The starting design was a helical minibinder of 76 residues, modelled against a DUF4440 domain-containing protein from Tsukamurella. All structures and outcomes described here were computed, and none was measured in an experiment.

Target: MADNAFDREFPEILGDGAPADRAAIIEFVAEVLEAQRIGSVPRVRTLFRDDAVWTTAHGRRLHGRAAIDGFLARTVRGSMQRGGAQYRVERILFVRPDVAAVSVRVRALGSDGAPLPGAPDSAPLYVLSKDDGAWRIVAAQSTAVFDDPAARQSRAG

Starting design: MLTEAERRVFDELERIARRRQSPEMERAVRRMRRALDEQGGDREVLRDARFAIVNLFFFFFGFEAADEVDRLFGQL

Predicted structure:
Amino acid sequence: MADNAFDREFPEILGDGAPADRAAIIEFVAEVLEAQRIGSVPRVRTLFRDDAVWTTAHGRRLHGRAAIDGFLARTVRGSMQRGGAQYRVERILFVRPDVAAVSVRVRALGSDGAPLPGAPDSAPLYVLSKDDGAWRIVAAQSTAVFDDPAARQSRAG
Amino acid sequence: MLTEAERRVFDELERIARRRQSPEMERAVRRMRRALDEQGGDREVLRDARFAIVNLFFFFFGFEAADEVDRLFGQL
């Protein structure tokens, strides 16, 4: 049995955010992940602000929607994660009522719905801004979570 | 169990990570190889894993590395 970072818990909510915005952010994250999984460039275009920045795990910065669209056209080839993803919104930190830092954990699934063996989780951070009543990504940071053998059953990292 | 051809692909993935001087990615590749081998080398599982691996190399090393990895898997 793999370590299950995906146990059902409410996200940790920090800062001063409206309950409706908490729910909207959770749904927004679900849409981000589904649009990426299926590689839908049209759906993704509406999720990012024109000036958004996406930073890859390698530290490459994708500045603006055009660069992000090019990156996602590459991951359309990768949309072959046909089983989808298990995900969890771990934390929503409202920096302001209309600005949130959102911590997410994502695990790729195979076509049979089981976690892909040995594949590291992703732990993206999204910074969202609510503009004209709609949440959009203004910054995204991709990262991979490598299994820690010091999870030698007992040690916190 | 992974086939000989599949093992050669994973050998190449480790080599790519080593050339890029990433001990973290070398360890990740070895862990994934071990996990896939322990799962008995199910071909659907390996096919699904290919895409996660390509994306991981893309995120770590960029397009050229990801394209190389994709070509290696495409030869299986």

Binder helix 2 lay along target loops, with E24 and A28 against target F146, and M32, A35, L36 and Q39 against the target stretch from P117 to A119. On helix 3, binder D48 hydrogen-bonded to target S111 and formed a salt bridge with target R82. Binder phenylalanines in helices 3 and 4 met target H58, F71, R74, M80 and F146, while binder D67 and D70 paired with target R77.

The first variant, F51V/F59E/F63E, was favored by the calculation. Binder F63 in helix 4 had rested against target R74, and glutamate turned that contact into a salt bridge. On helix 3, V51 kept the contact with target M80 and added S79 and R82, while E59 preserved the backbone hydrogen bonding to target H58. Giving the arginine an opposite charge plausibly helped, although the changes were not tested separately. This variant became the running best.

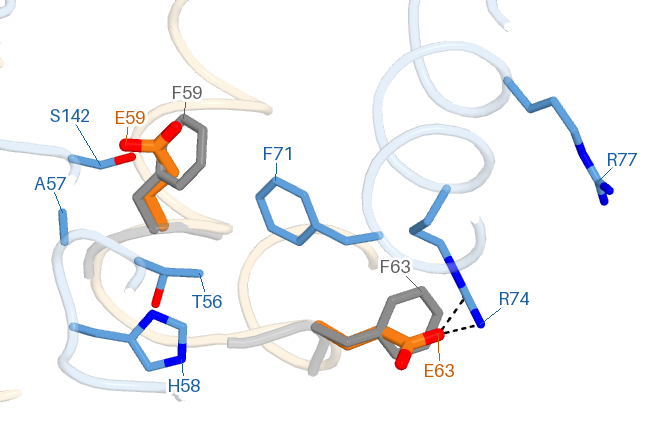
F59E and F63E near target H58, F71 and R74, with old side chains in gray, new ones in orange and target residues in blue. Dashes in these pictures mark polar contacts in a single prediction; some don't hold up in repeat predictions, and the text doesn't count them.

R27H/M32N/Q39F, all in helix 2, made binding far less likely by the model and was discarded. Binder M32 had lain against target G118 and A119, and Q39 against target P117, whereas R27 had no regular partner. The variant could not be placed reliably, so its contacts were unknown. A short, polar asparagine may cover this loop less well than methionine, but the other changes could also have been responsible.

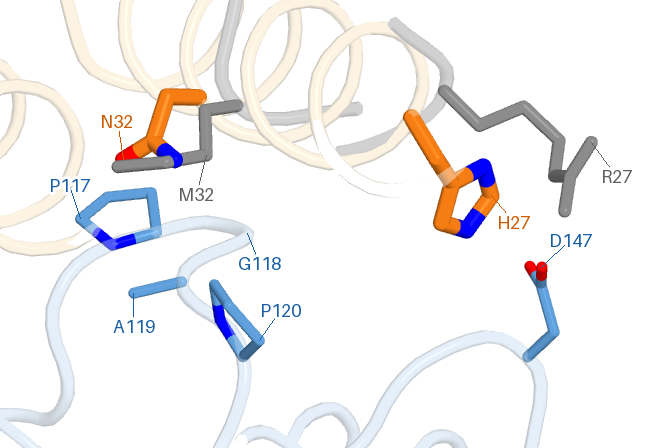
M32N and R27H, laid onto the earlier design's pose, near target P117 to P120 and D147.

For E24L/A28K/L36M, the predicted effect was strongly negative, and the running best stood. In helix 2, binder E24 and A28 had both touched target F146, and L36 had touched target P117. No dependable arrangement of the complex emerged afterward. One possibility is that a long, charged lysine did not fit where alanine had sat against the aromatic ring.

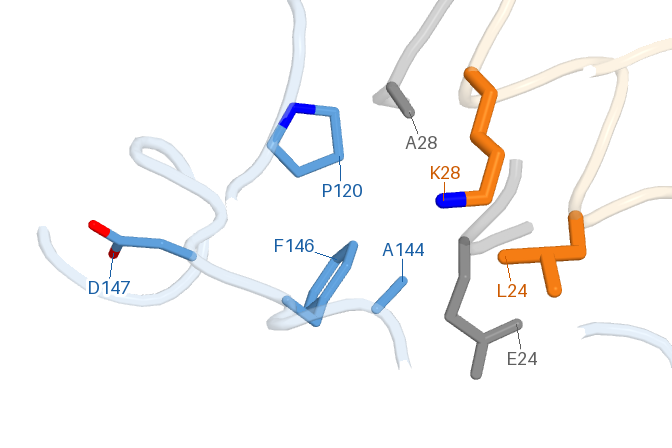
A28K and E24L beside target P120, A144 and F146.

With L56A in helix 3, the modelled interface deteriorated, and leucine was retained. Binder L56 had reached target P120, but alanine made no lasting contact. Binder L36 also lost target P117 and F60 lost target A144, although E59 gained T56 and F71 on the target. The leucine's nonpolar bulk may have supported the surrounding packing as well as its own contact.

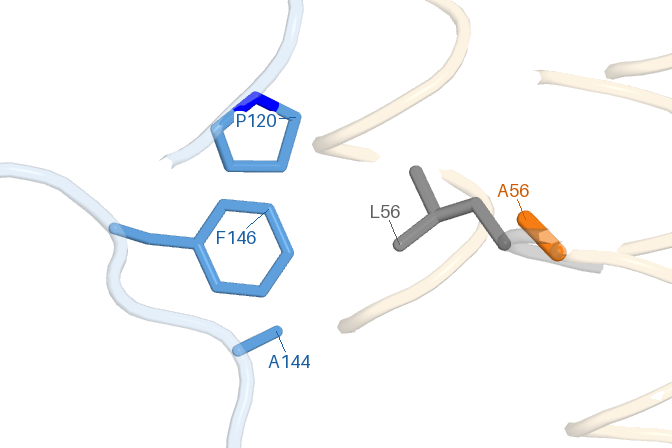
L56A with target P120, A144 and F146.

E44R/F58A/F60D, also in helix 3, was expected to reduce affinity and was not kept. Reversing the charge of binder E44 exchanged a salt bridge to target R82 for contact with target S111. Binder F58 had nestled against target F71 and R74, whereas alanine only grazed R60 and R74. Binder F60 had covered target A57, A144 and F146, while aspartate met target H58 and hydrogen-bonded to its backbone. The binder shifted, and its D48 also lost the salt bridge to target R82. Lost charge pairing and lost aromatic packing could both have contributed.

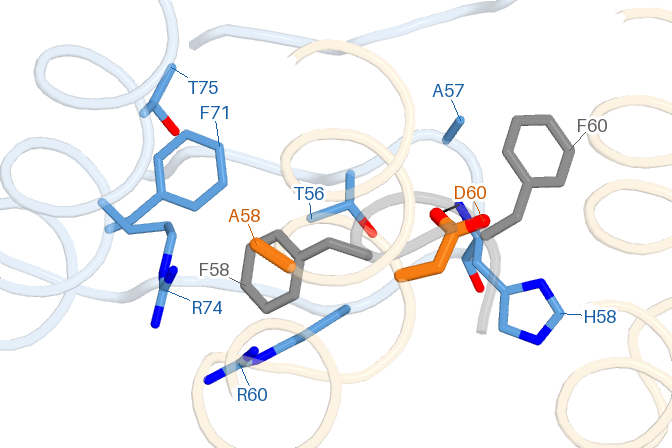
F60D and F58A among target A57, H58, R60, F71 and R74.

V51N left the prediction essentially unchanged, so valine stayed. Binder V51 had contacted target S79, M80 and R82, while asparagine only brushed G78 and S79. That this cost so little suggests the valine's packing contributed only modestly.

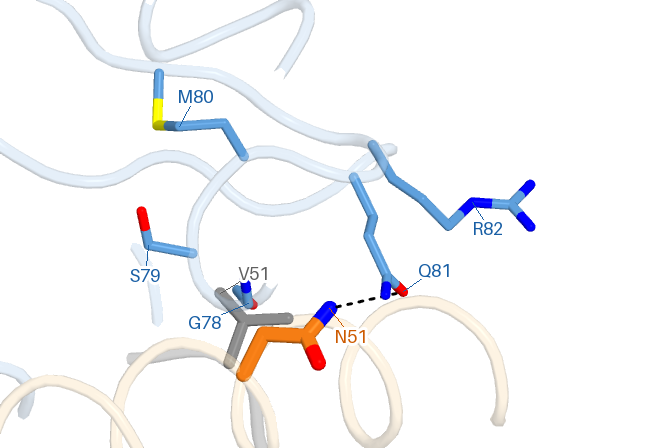
V51N facing the target segment from G78 to R82.

The calculation strongly disfavored R27K/A35Y/G62Q, which was dropped. Binder A35 in helix 2 had sat against target P117, the binder loop residue G62 had skimmed target H58, and R27 had no consistent contact. The model gave no trustworthy placement for the variant. Tyrosine may have been too large for the space beside the proline, though its effect was not isolated.

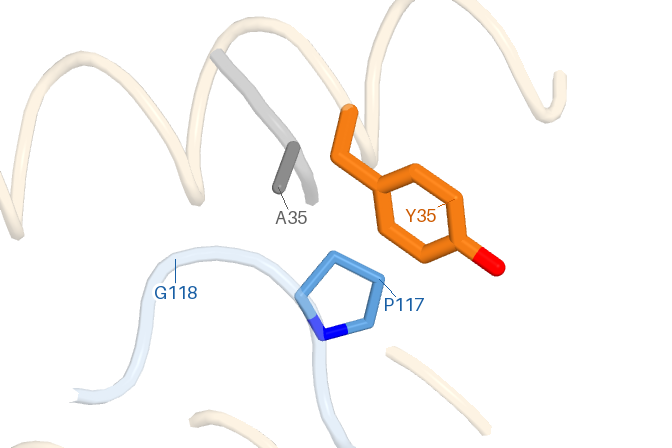
A35Y next to target P117 and G118.

A35Y/Q39M/V51Y was much less likely to bind, by the model, and was set aside. Binder A35 and Q39 had shared target P117, and V51 had faced target S79, M80 and R82. Again the new contacts could not be established. The recurrence of A35Y strengthened the suspicion of crowding at the proline, without clearing the accompanying changes.

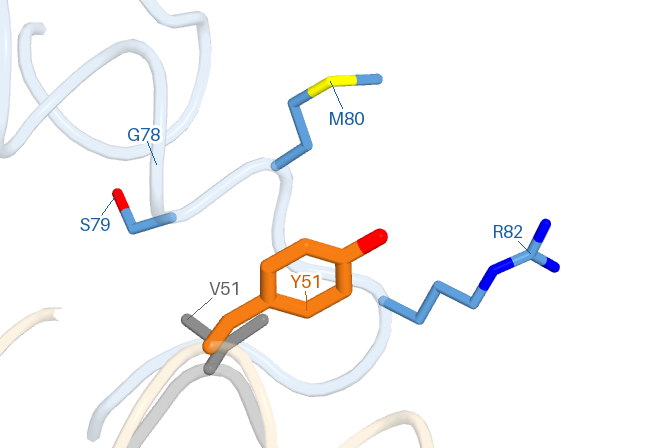
V51Y alongside target G78, S79, M80 and R82.

The predicted effect of D70L in helix 4 was neutral, and it was not adopted. Although binder D70 had paired with target R77 in the starting design, it had no stable target contact in the running best. Leucine found none either, which probably explains why removing the charge mattered little.

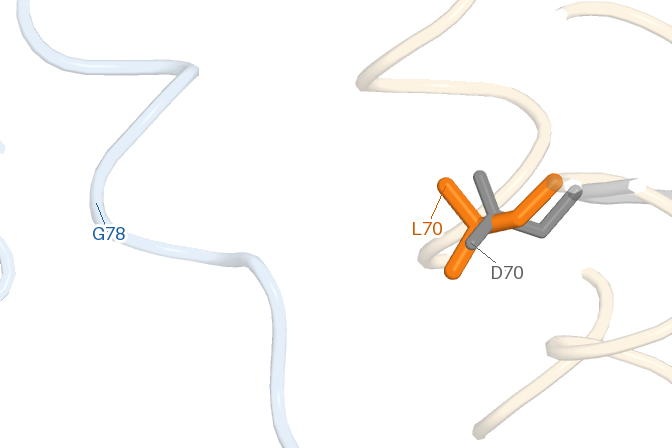
D70L with target G78.

R27N/A52W/G62Y was about as likely to bind as the running best, by the model, and did not replace it. Binder A52 in helix 3 had scarcely reached target L116, whereas tryptophan spread over L116, A119 and P120. Binder Y62 leaned on target R60 in place of glycine's faint contact with H58, and binder position 27 remained unengaged. The binder moved, gaining hydrogen bonds to target T56 and G118, but its E24 and A28 left target F146. The gains and losses may have cancelled.

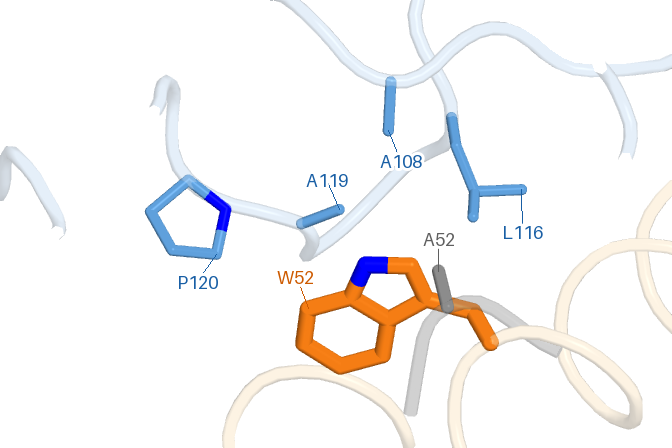
A52W near target A108, L116, A119 and P120.

With M25A/R31S/F60A, the modelled interface improved, and all three changes were carried forward. In helix 2, binder M25 had contacted target F146, while alanine lightly touched target H58. Binder R31 had lain against target G118 and paired with D147, whereas serine hydrogen-bonded to the G118 backbone. On helix 3, binder position 60 gave up target A57, A144 and F146 for H58. Elsewhere, binder R27 reached target F146, M32 added target L116, L56 moved from target P120 to H58, and R47 no longer sat by the like charge of target R82. Smaller side chains may have let the helices settle more comfortably, but no single change can take the credit.

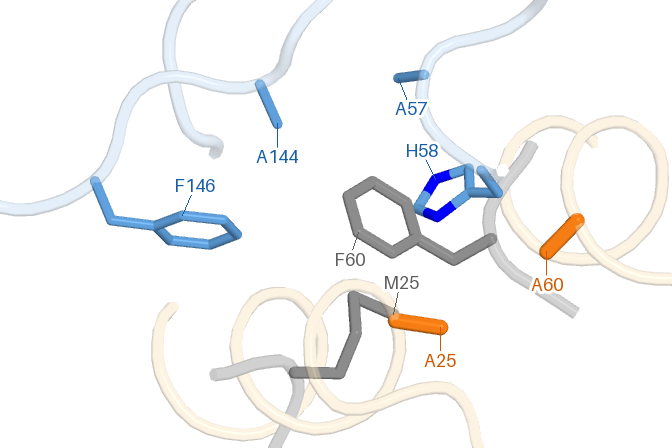
F60A and M25A around target A57, H58, A144 and F146.

V51I was expected to enhance affinity and joined the running best. Binder V51 had by then touched only target R82, whereas isoleucine spanned G78, Q81 and R82. New hydrogen bonds linked binder R47 to the backbone of target Q81 and binder N55 to target R74, although binder E24, L36 and L56 lost some packing. The extra carbon probably filled space against this target helix that neither valine nor asparagine had used well.

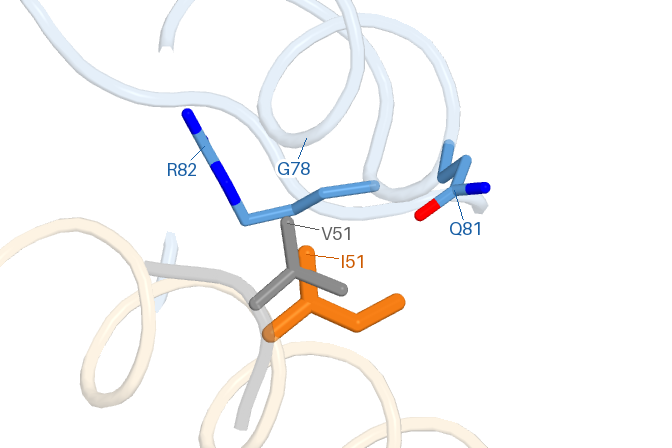
V51I beside target G78, Q81 and R82.

E24L/M32Q/A49G had a large negative predicted effect and was rejected. Binder M32 had covered target L116, G118 and A119. Binder E24 had only glancing contact with target A57, H58 and F146, as had A49 with target L116. Without a credible model of the new complex, the cause remained open. Glutamine could have been too polar for the loop, and glycine could have destabilized helix 3. E24L had also appeared in an earlier, strongly disfavored variant.

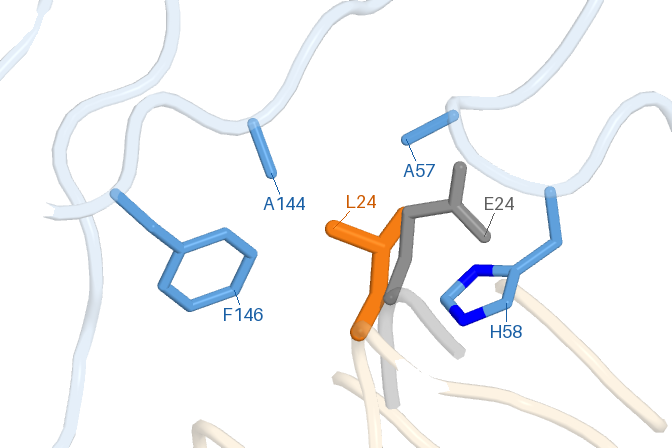
E24L near target A57, H58, A144 and F146.

D48N in helix 3 was heavily disfavored by the calculation, so aspartate remained. Binder D48 had fitted against target R82, G110 and S111, hydrogen-bonding to both the side chain and the backbone of S111. Asparagine kept the side-chain bond but lost the backbone bond and the packing against that serine. Because the two residues are nearly the same size, the carboxylate itself seems to have mattered. Both its oxygens can accept hydrogen bonds, and its charge complements the nearby arginine.

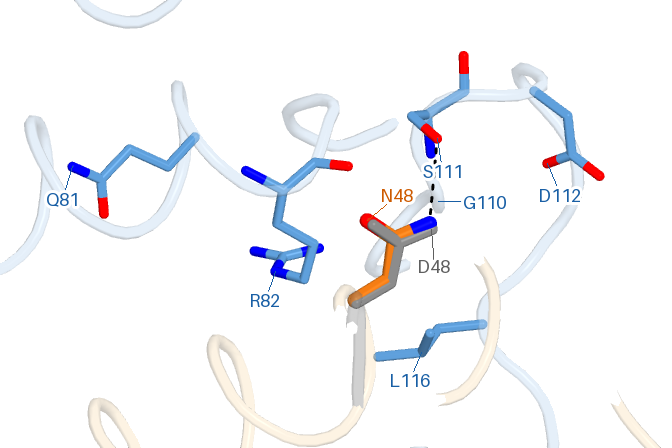
D48N among target R82, G110, S111 and D112.

A60D made the design less likely to bind, by the model, and alanine was kept. Either residue contacted target H58, so the local contacts did not explain the result. Farther away, binder R47 lost its bond to target Q81 and approached the like charge of R82, and binder I51 lost target G78, although D67 gained a salt bridge to target R77. Aspartate may have disturbed the seating of helix 3, consistent with the earlier variant containing F60D.

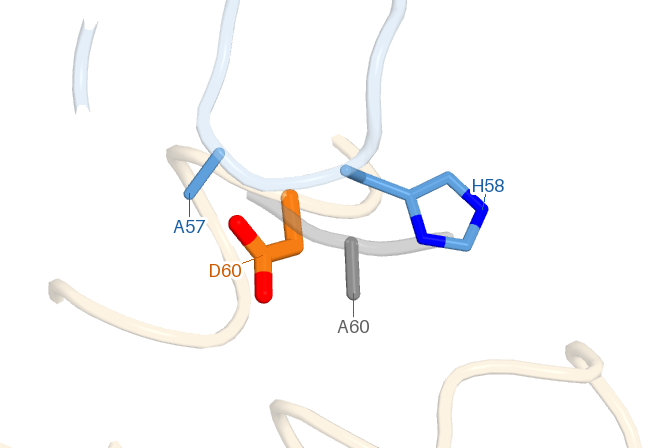
A60D next to target A57 and H58.

For E24T in helix 2, the predicted effect was positive, and the change was kept. Binder E24 had merely skirted target A57, H58 and F146, whereas threonine settled against H58 and F146. A compact, uncharged side chain probably suited the space by these rings. Simply removing the charge may not suffice, since the larger leucine had appeared only in strongly disfavored variants, albeit with other changes.

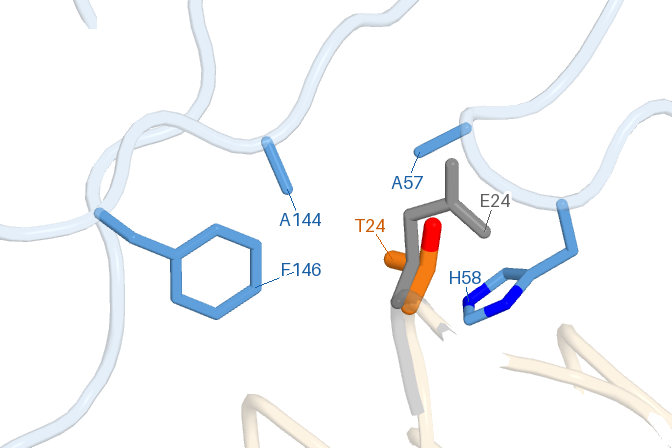
E24T with target A57, H58, A144 and F146.

That variant was the overall best. It carried E24T/M25A/R31S/F51I/F59E/F60A/F63E, had a confidently predicted interface, and was far more likely to bind than the starting design, by the model.

Final design: MLTEAERRVFDELERIARRRQSPTAERAVRSMRRALDEQGGDREVLRDARIAIVNLFFEAFGEEAADEVDRLFGQL

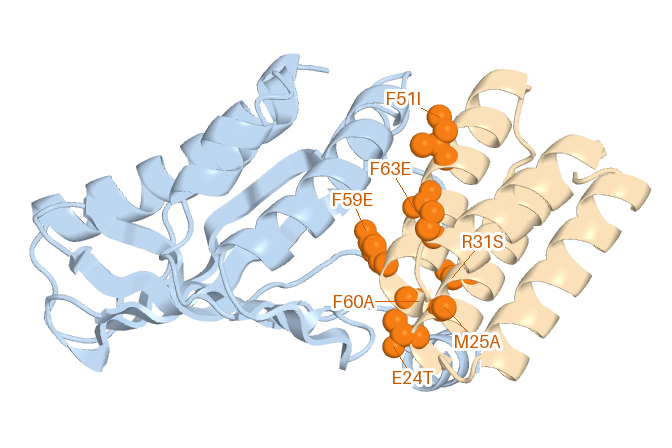
The whole final complex, with the target in pale blue, the binder in pale orange and side chains that differ from the start as orange spheres.

Against this target, the predictions favor acidic side chains at specific sites. The clearest case is binder D48, bonded to target S111 beside R82, where even asparagine was costly. Binder E63 pairs with target R74, though its benefit was never isolated. Between them, binder I51 supplies branched nonpolar bulk against target G78, Q81 and R82, binder N55 hydrogen-bonds to target R74 and T75, and binder F58 lays an aromatic ring against target F71, R74 and T75. Leucine was preferred to alanine at binder position 56, even though its direct contact did not persist.

Along the target loops, the predictions mostly favor compact residues: binder T24, A28 and A60 around target H58 and F146, binder S31 at the backbone of target G118, and binder A35 against target P117, with the longer, nonpolar M32 covering target L116, G118 and A119. They argue against aspartate at binder position 60. More tentatively, since these changes came in groups, they also argue against large side chains at binder positions 28 and 35, leucine at 24 and polar amides at 32.